Client: My target is a DUF1870 family protein from Alphaproteobacteria: MTPAEFRVLREGLGLAERDVSMLTLATETQIKMWERGSEPVPEREGGLVADLDREVERRLAEALVRAVSREEITLKLFKNAMDFKKAGPDMSPIPPMLAYRCHCALVGRLARALRRDGKTVDIVYS

My starting binder is a nanobody: EVQLVESGGGVVQPGRSLRLSCAASGFTFSSSVMHWVRQAPGKGLEWIGNILSDGDTFYNPSLKSLVTISRDDSTNTLYLQMNSLRAEDTAIYYCARTSLGFPVFEDEPLYDSWGKGTLVTVSS

Folding the sequences together gives this model.
């Protein structure tokens, strides 16, 4: 995984360097060094971020199947992490501390995919 | 073939305690997020609280001091302990499972499985 690919994955999940630090147990300084190319991205830590992206993409695919018969779609976005946690969505195997950010990424990716398919899409707070 | 069966309801006097159970089958209970929800006569649904797969609990702030949610993953059973019951606690009590894949569409239910409920009547 290249430094640029690692950064694209992190930003595409809406993760701050602190979030990746919690996932990988690497320091924020190490993550900055990987992304600017000062050190190679370690295979294990890069794989952990890639696994999160793959899980969000799996959920996106499932949501797209549920949307096939819909022409007008309203998506729900939780306003903050606390409201998300109180609702208690099952985001396994995504770590709970990252689940809200992944939810936001999923909703954004889903809206773009549905609009590309010609559907009318609104996003509202839940 | 997901099944959720509540039990332990009945008529109780004010000030007493009651423990409700929810027997679960047809899914991996230990990895699921489970909720208790109630509906008083003529009222809408009121969320009581939940318990995550790791055992963390969250409660409706108005009920937090009166209720405790627990789970036994070895028997696939969810529990609601209610203390100092009041007349306003009269309701049908439901257990529910958070929808798998988390509903992102407005018209999708937050919970994909419900029990049929158990009636609790608090009367003097």
């Amino acid at each position: 995984m290249t430094p640029a690919e690692f950064r694209v994955l992190r930003e595409g999940l809406g993760l701050a360097e602190r979030d990746v630090s919690m996932l990988t147990l690497a320091t924020e300084t190490q993550i900055k060094m990987w992304e600017r190319g000062s050190e190679p991205v370690p295979e294990r830590e890069g794989g952990l971020v890639a696994d999160l992206d793959r899980e969000v993409e799996r959920r996106l695919a499932e949501a797209l199947v549920r949307a096939v018969s819909r022409e007008e779609i309203t998506l729900k976005l939780f306003k903050n992490a606390m409201d998300f946690k109180k609702a208690g969505p099952d985001m396994s195997p995504i770590p709970p501390m990252l689940a809200y950010r992944c939810h936001c990424a999923l909703v954004g990716r889903l809206a773009r995919a549905l609009r590309r398919d010609g559907k009318t899409v609104d996003i509202v707070y839940s | 073939e997901v099944q959720l069966v509540e039990s332990g309801g009945g008529v109780v006097q004010p000030g007493r305690s009651l423990r409700l159970s929810c027997a679960a089958s047809g899914f991996t209970f230990s990895s699921s997020v489970m909720h208790w929800v109630r509906q008083a006569p003529g009222k809408g649904l009121e969320w009581i609280g939940n318990i995550l797969s790791d055992g963390d609990t969250f409660y409706n702030p108005s009920l937090k001091s009166l209720v405790t949610i627990s789970r036994d993953d070895s028997t696939n059973t969810l529990y609601l302990q209610m203390n100092s019951l009041r007349a306003e606690d009269t309701a049908i009590y439901y257990c529910a499972r958070t929808s798998l894949g988390f509903p992102v569409f407005e018209d999708e239910p937050l919970y994909d499985s419900w029990g049929k409920g158990t009636l609790v009547t608090v009367s003097s």

Where do they meet?

Consultant: The structures and the effects on binding are all computational predictions, with nothing measured. Numbering runs sequentially along each chain and follows no antibody scheme.

The site has two parts. Around target K85 to P89, where a helix runs into a loop, binder H35, N50 and T98 hydrogen-bond to the backbone, while V33, W47 and F58 pack alongside. Nearby, the binder's CDR3 pairs with the target strand at T74 and K76, rests against helices, and forms salt bridges to R66 and R70.

Client: For the first round, tell me whether the F58Y, F102L variant gains or loses affinity.

Consultant: Neither; predicted affinity is about unchanged, so the starting design stays. Binder Y58 loses the phenylalanine's contact with target K85. In CDR3, the smaller L102 keeps target P89, M91 and H103 but no longer reaches F78 or F84. The lost packing appears dispensable.

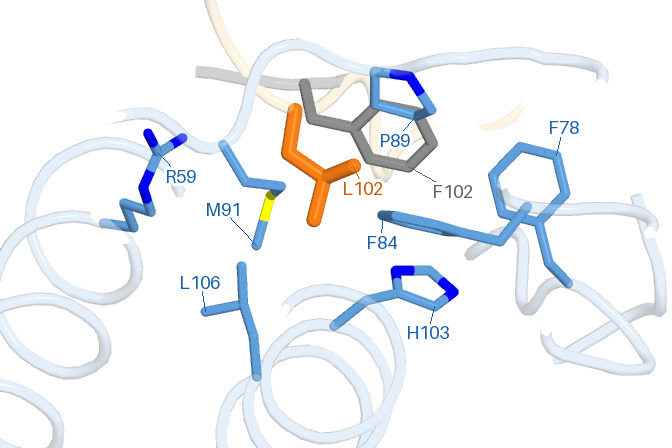
F102L is shown near target F78, F84, P89, M91 and H103, with the old side chain gray, the new one orange and target residues blue. Here and below, any dashes link polar atoms that lie close in one sampled model; only those that persist from model to model count as bonds in the text.

Client: True or false: F102N with E108R strengthens binding.

Consultant: False; predicted binding gets weaker, and both edits are dropped. Binder F102 lay against a largely hydrophobic patch, and E108 formed a salt bridge with target R66. The variant cannot be placed reliably, so its contacts are unknown. Repulsion between R108 and target R66 is plausible, but the edits cannot be separated.

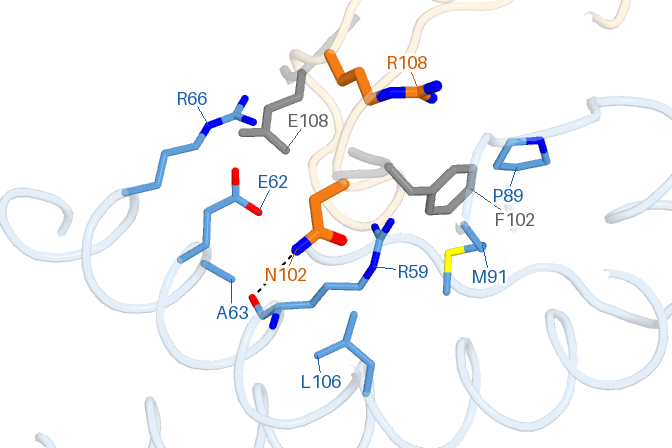
F102N and E108R are shown near target R59, E62, R66, P89 and M91.

Client: Sort V33S with F105L into one of three bins: stronger binder, weaker binder, or no change.

Consultant: No change is predicted, and neither is kept. In CDR1, S33 only grazes target G88, where valine packed. Binder F105 touched target A63, R66, A67, R70, I73, L75 and L110, whereas leucine retains just R66 and A67. Binder E108 adds packing against R66, but the contacts don't fully explain why so little changes overall.

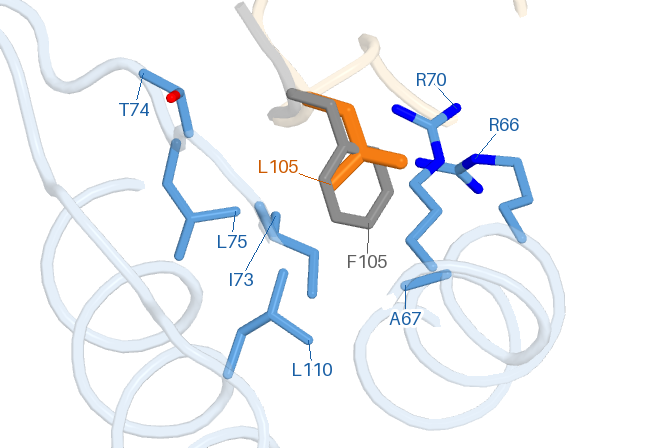
F105L is shown among target R66, A67, R70, I73, L75 and L110.

Client: Could V33W with N50S weaken the interaction?

Consultant: Yes, it is predicted to, so the starting design stands. Binder V33 sat against target G88, and N50 in CDR2 hydrogen-bonded to the K86 backbone. No trustworthy pose emerges for the variant. Tryptophan may be too bulky there, and serine may be too short to make that bond.

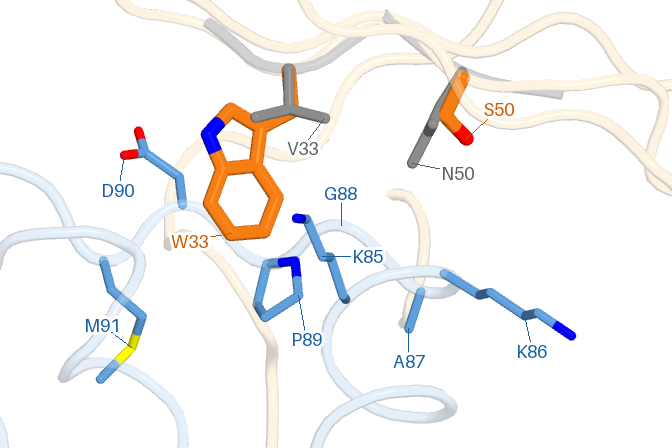
V33W and N50S are laid onto the earlier design's pose, beside target K85 to M91.

Client: Does F29I with F102L strengthen binding?

Consultant: No, modelled binding stays about the same, and the pair is left behind. Binder position 29, in CDR1, makes no lasting contact either way. L102 packs against target P89, M91 and L106, and its backbone bonds to R66. Again, the aromatic ring seems optional.

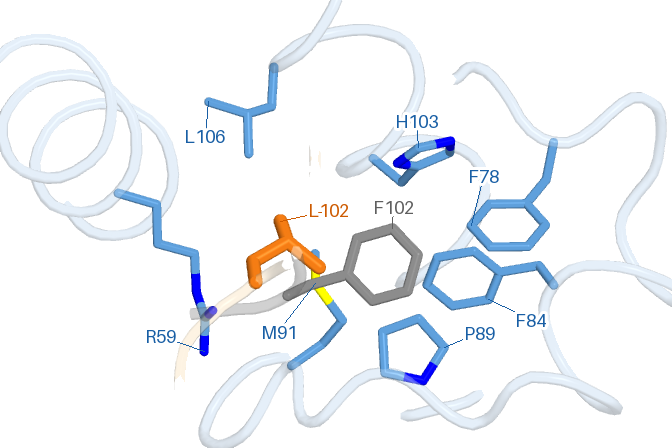
F102L is shown with target F78, F84, P89, M91, H103 and L106.

Client: How should T98S with E106V rank against the best design so far?

Consultant: Above it in predicted binding, so both CDR3 edits are carried forward. S98 keeps the hydrogen bond to the target G88 backbone while shedding threonine's packing against G88 and P89. V106 preserves the backbone pairing and packing with target T74 and adds contact with K76. Binder F102 also picks up target L106. Valine favors strand geometry, which may suit this pairing, though either edit could be responsible.

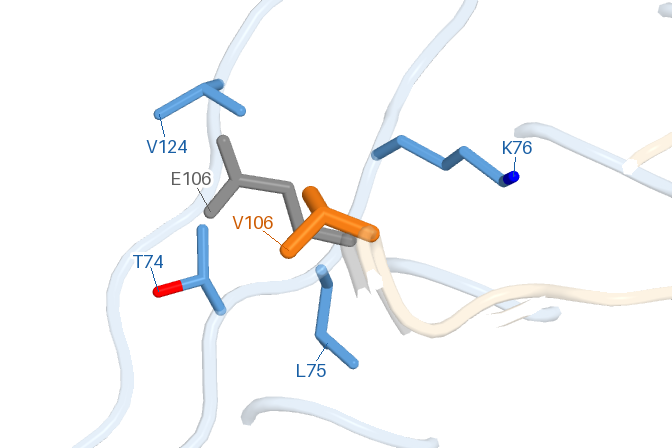
E106V is shown beside target T74, L75, K76 and V124.

Client: Tell me whether adding S31R and L52H gains or loses affinity.

Consultant: It gains predicted affinity and becomes the best design so far. In CDR2, L52 merely brushed target P96, whereas H52 packs against K85 and hydrogen-bonds to its backbone. Binder D54 now rests on P96. In CDR1, R31 remains peripheral, skimming target S92 as well as D90. Histidine, a ring that can also donate a hydrogen bond, offers a plausible explanation, although it is not isolated here.

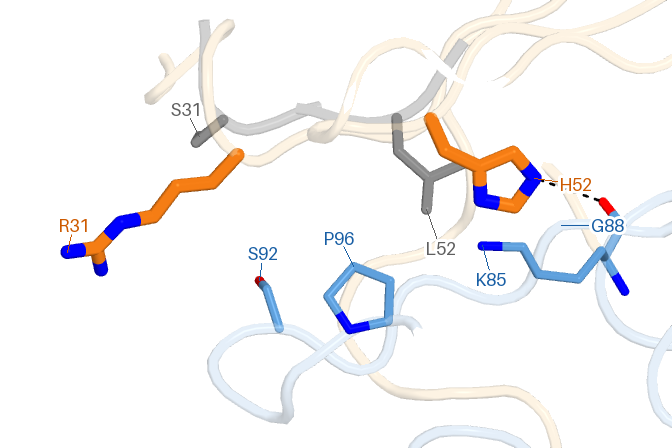
L52H and S31R are shown with target K85, G88, S92 and P96.

Client: True or false: H52L with S98G strengthens binding.

Consultant: False; computed binding is far weaker, so H52 and S98 stay. Leucine gives up the bond and packing at target K85, and glycine has no hydroxyl for the G88 backbone. Binder P103 also loses its backbone bond to target K76. New contacts from binder H35 to target A87, and from S99 and L100 to target D90, apparently cannot compensate.

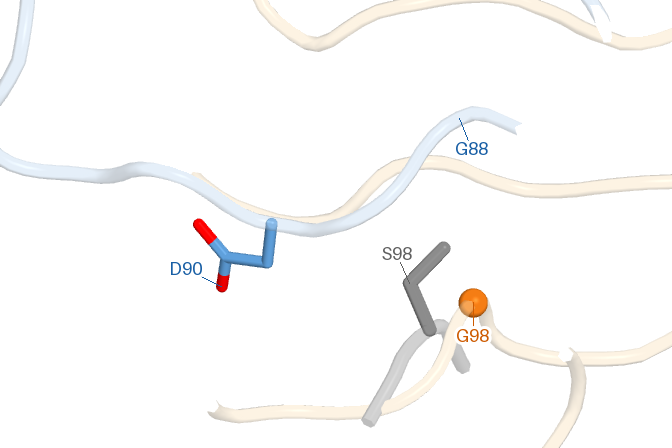
S98G is shown next to target G88 and D90.

Client: Which bin fits S53D with S98K: stronger, weaker, or no change?

Consultant: Weaker, by a large predicted margin, and both are discarded. Binder S53 in CDR2 lightly touched target P96, while S98 bonded to G88. The variant has no dependable pose. Lysine may not fit where serine and threonine did, and D53 puts a second negative charge beside binder D54, but both explanations are guesses.

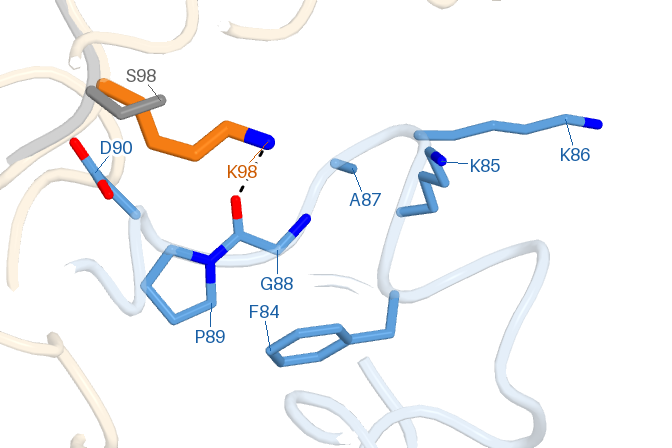
S98K is shown with target F84 to D90.

Client: Could H35A with L100V weaken the interaction?

Consultant: Yes, weaker binding is expected, so neither is adopted. Binder H35 in CDR1 only grazed target K86 to G88, and L100 in CDR3 grazed R59 and D90. Their replacements make no steady contact. Elsewhere, binder D54 loses target P96, F102 trades F84 and P89 for R59, and P103 gains P89. Perhaps these lightly touching residues help position their neighbors.

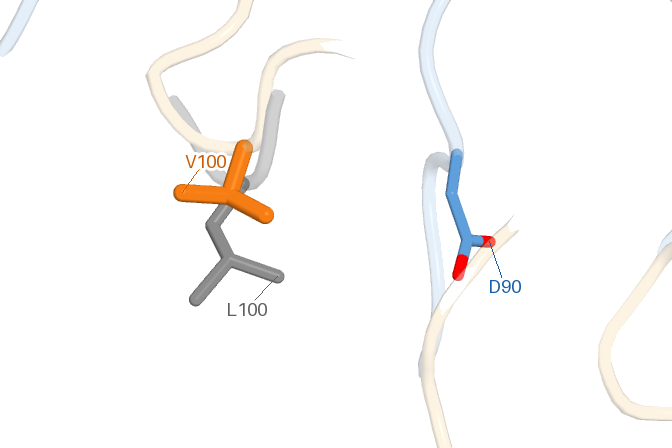
L100V is shown near target D90.

Client: Does N50Y with F58Y strengthen binding?

Consultant: No, predicted binding gets much weaker, and these CDR2 edits are dropped. N50 bonded to the backbone of target K85 and K86; tyrosine instead leans on G88. F58 packed against target M82, K85 and K86, while Y58 hardly reaches K85. Binder H52 and D54 lose their holds on K85 and P96 too. Since F58Y was tolerated in an earlier background, I suspect the bulky Y50 disturbs the backbone bonding.

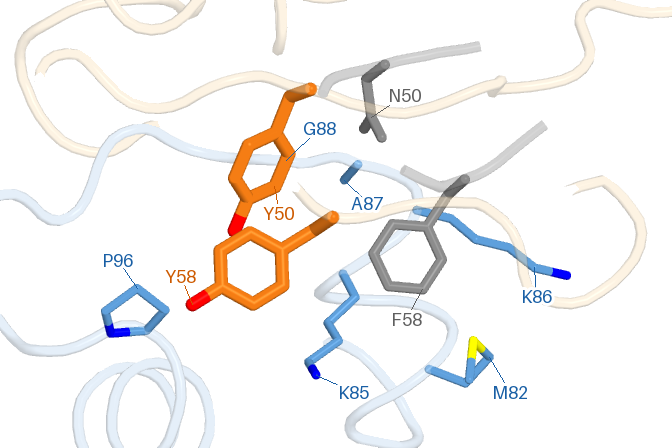
N50Y and F58Y are shown with target M82, K85, K86, G88 and P96.

Client: Where should V33A with H52F rank against the best design so far?

Consultant: Far below it in modelled binding, so nothing changes. Binder A33 retains only a faint touch on target G88. F52 packs against G88, abandoning histidine's bond and packing at K85, while binder E108 gains a backbone bond to target K76. A small residue at 33 was tolerated before, which suggests that position 52 needs hydrogen bonding as well as a ring.

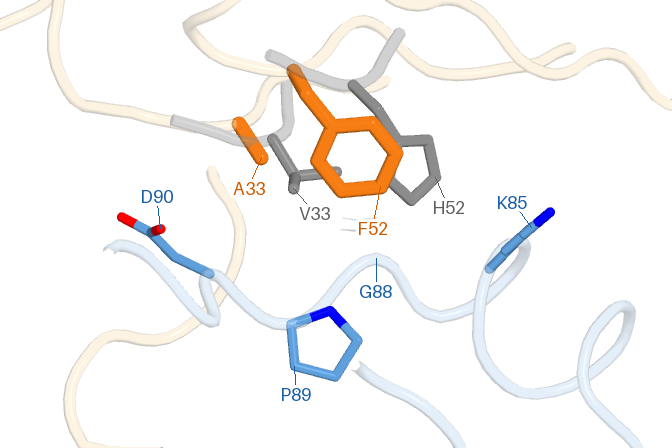
H52F and V33A are shown beside target K85, G88, P89 and D90.

Client: Tell me whether F102S with V104L gains or loses affinity.

Consultant: It gains affinity in the prediction, and both CDR3 edits are kept. L104 holds valine's backbone pairing with target K76 and its packing against L106 and L110. S102 makes only glancing contacts, where phenylalanine packed against target F84, P89, M91, H103 and L106. Backbone bonds from binder positions 101 and 102 to target R66, and from P103 to K76, also disappear. Leucine may fill its hydrophobic site better, but the contacts don't explain the gain.

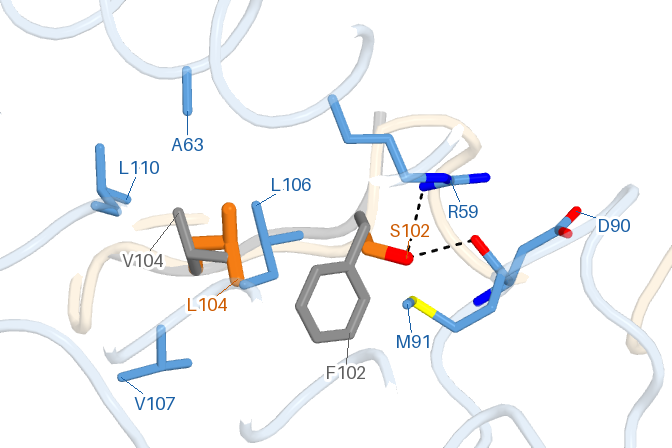
V104L and F102S are shown with target R59, M91, L106, V107 and L110.

Client: True or false: R31M with S32N strengthens binding.

Consultant: False; it is predicted to weaken, so R31 and S32 remain. These CDR1 residues only skimmed the target loop around D90. Now M31 packs against target P93 and N32 hydrogen-bonds to D90. The added contacts leave the loss unexplained, though removing a positive charge near D90 could matter.

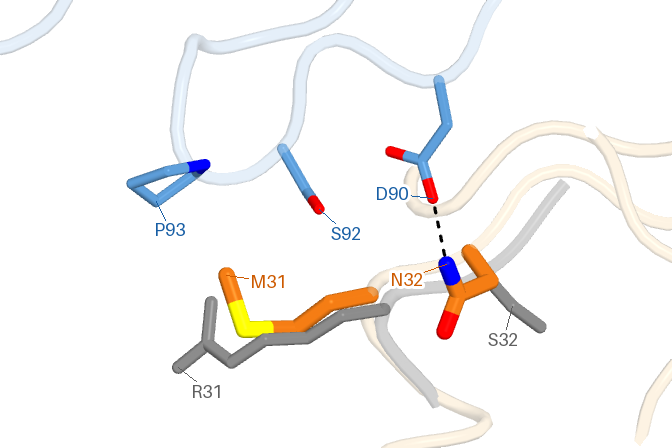
R31M and S32N are shown near target D90, S92 and P93.

Client: Sort F58A with E108D: stronger, weaker, or no change.

Consultant: No change in computed binding, so the best design so far stays. Binder A58 loses target M82 but keeps K85 and K86. D108 preserves the salt bridge to target R66 and adds a backbone bond to K76. Binder D56 gains a salt bridge and T57 a backbone bond to target K85, while P103 meets P89. These may offset the missing ring.

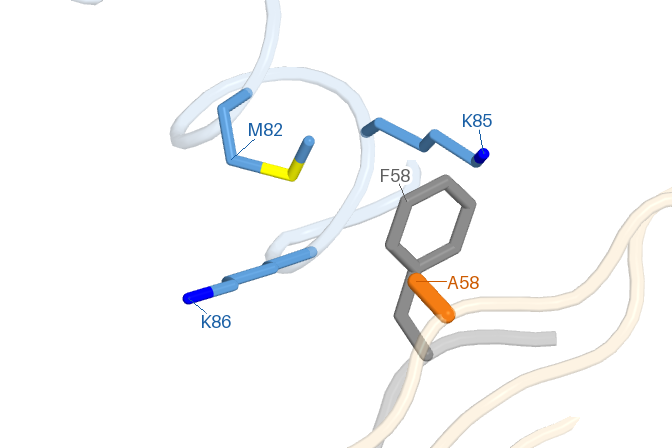
F58A is shown beside target M82, K85 and K86.

Client: Could D54S with Y59H weaken the interaction?

Consultant: Yes, the predicted loss is large, and neither CDR2 edit is kept. S54 loses aspartate's packing against target P96, and H59 loses tyrosine's light touch on K86. Binder H52 also lets go of target K85, and F58 of M82. One or both original residues may hold CDR2 in position.

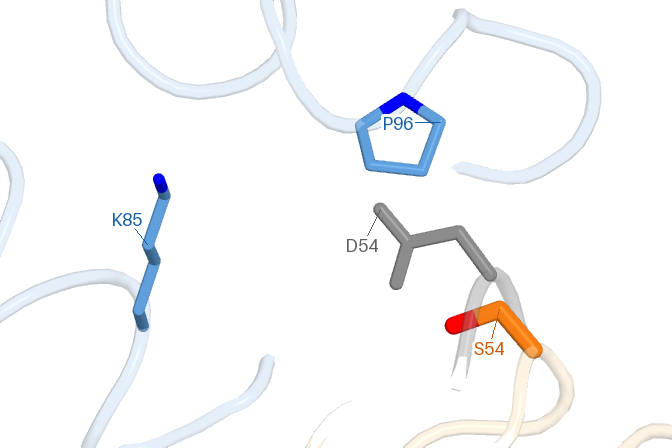
D54S is shown with target K85 and P96.

Client: Which design is best overall?

Consultant: The one carrying S31R, L52H, T98S, F102S, V104L and E106V. It is predicted to bind far better than the start, with a confidently modelled interface. Its sequence is: EVQLVESGGGVVQPGRSLRLSCAASGFTFSRSVMHWVRQAPGKGLEWIGNIHSDGDTFYNPSLKSLVTISRDDSTNTLYLQMNSLRAEDTAIYYCARSSLGSPLFVDEPLYDSWGKGTLVTVSS

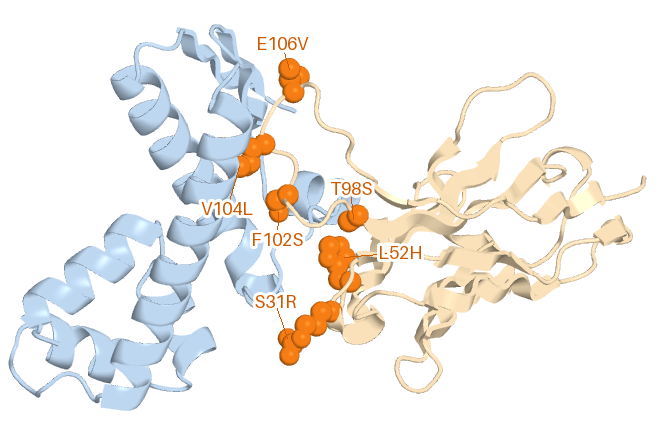
The whole final complex is shown with the target pale blue, the binder pale orange and side chains that differ from the start as orange spheres.

Client: What does this target want from a binder?

Consultant: The predictions favor compact hydrogen-bonding side chains facing the target backbone at K85, K86 and G88: binder N50, H52 and S98. Binder V33, W47, D54 and F58 pack around them.

In CDR3, they favor aliphatic L104 and V106, whose backbones pair with target K76 and T74, and a hydrophobic residue at 105. Acidic residues at 107 and 108 meet target R70 and R66. Binder positions 58, 102 and 105 appear not to require aromatic rings.

Because the edits came in pairs, individual blame is uncertain. Still, the predictions argue against bulky residues at binder 33 and 50, serine at 50, purely hydrophobic residues at 52, glycine or lysine at 98, and a positive charge at 108. They also favor keeping R31, S32, H35, S53, D54, Y59 and L100, however modest their direct contacts look.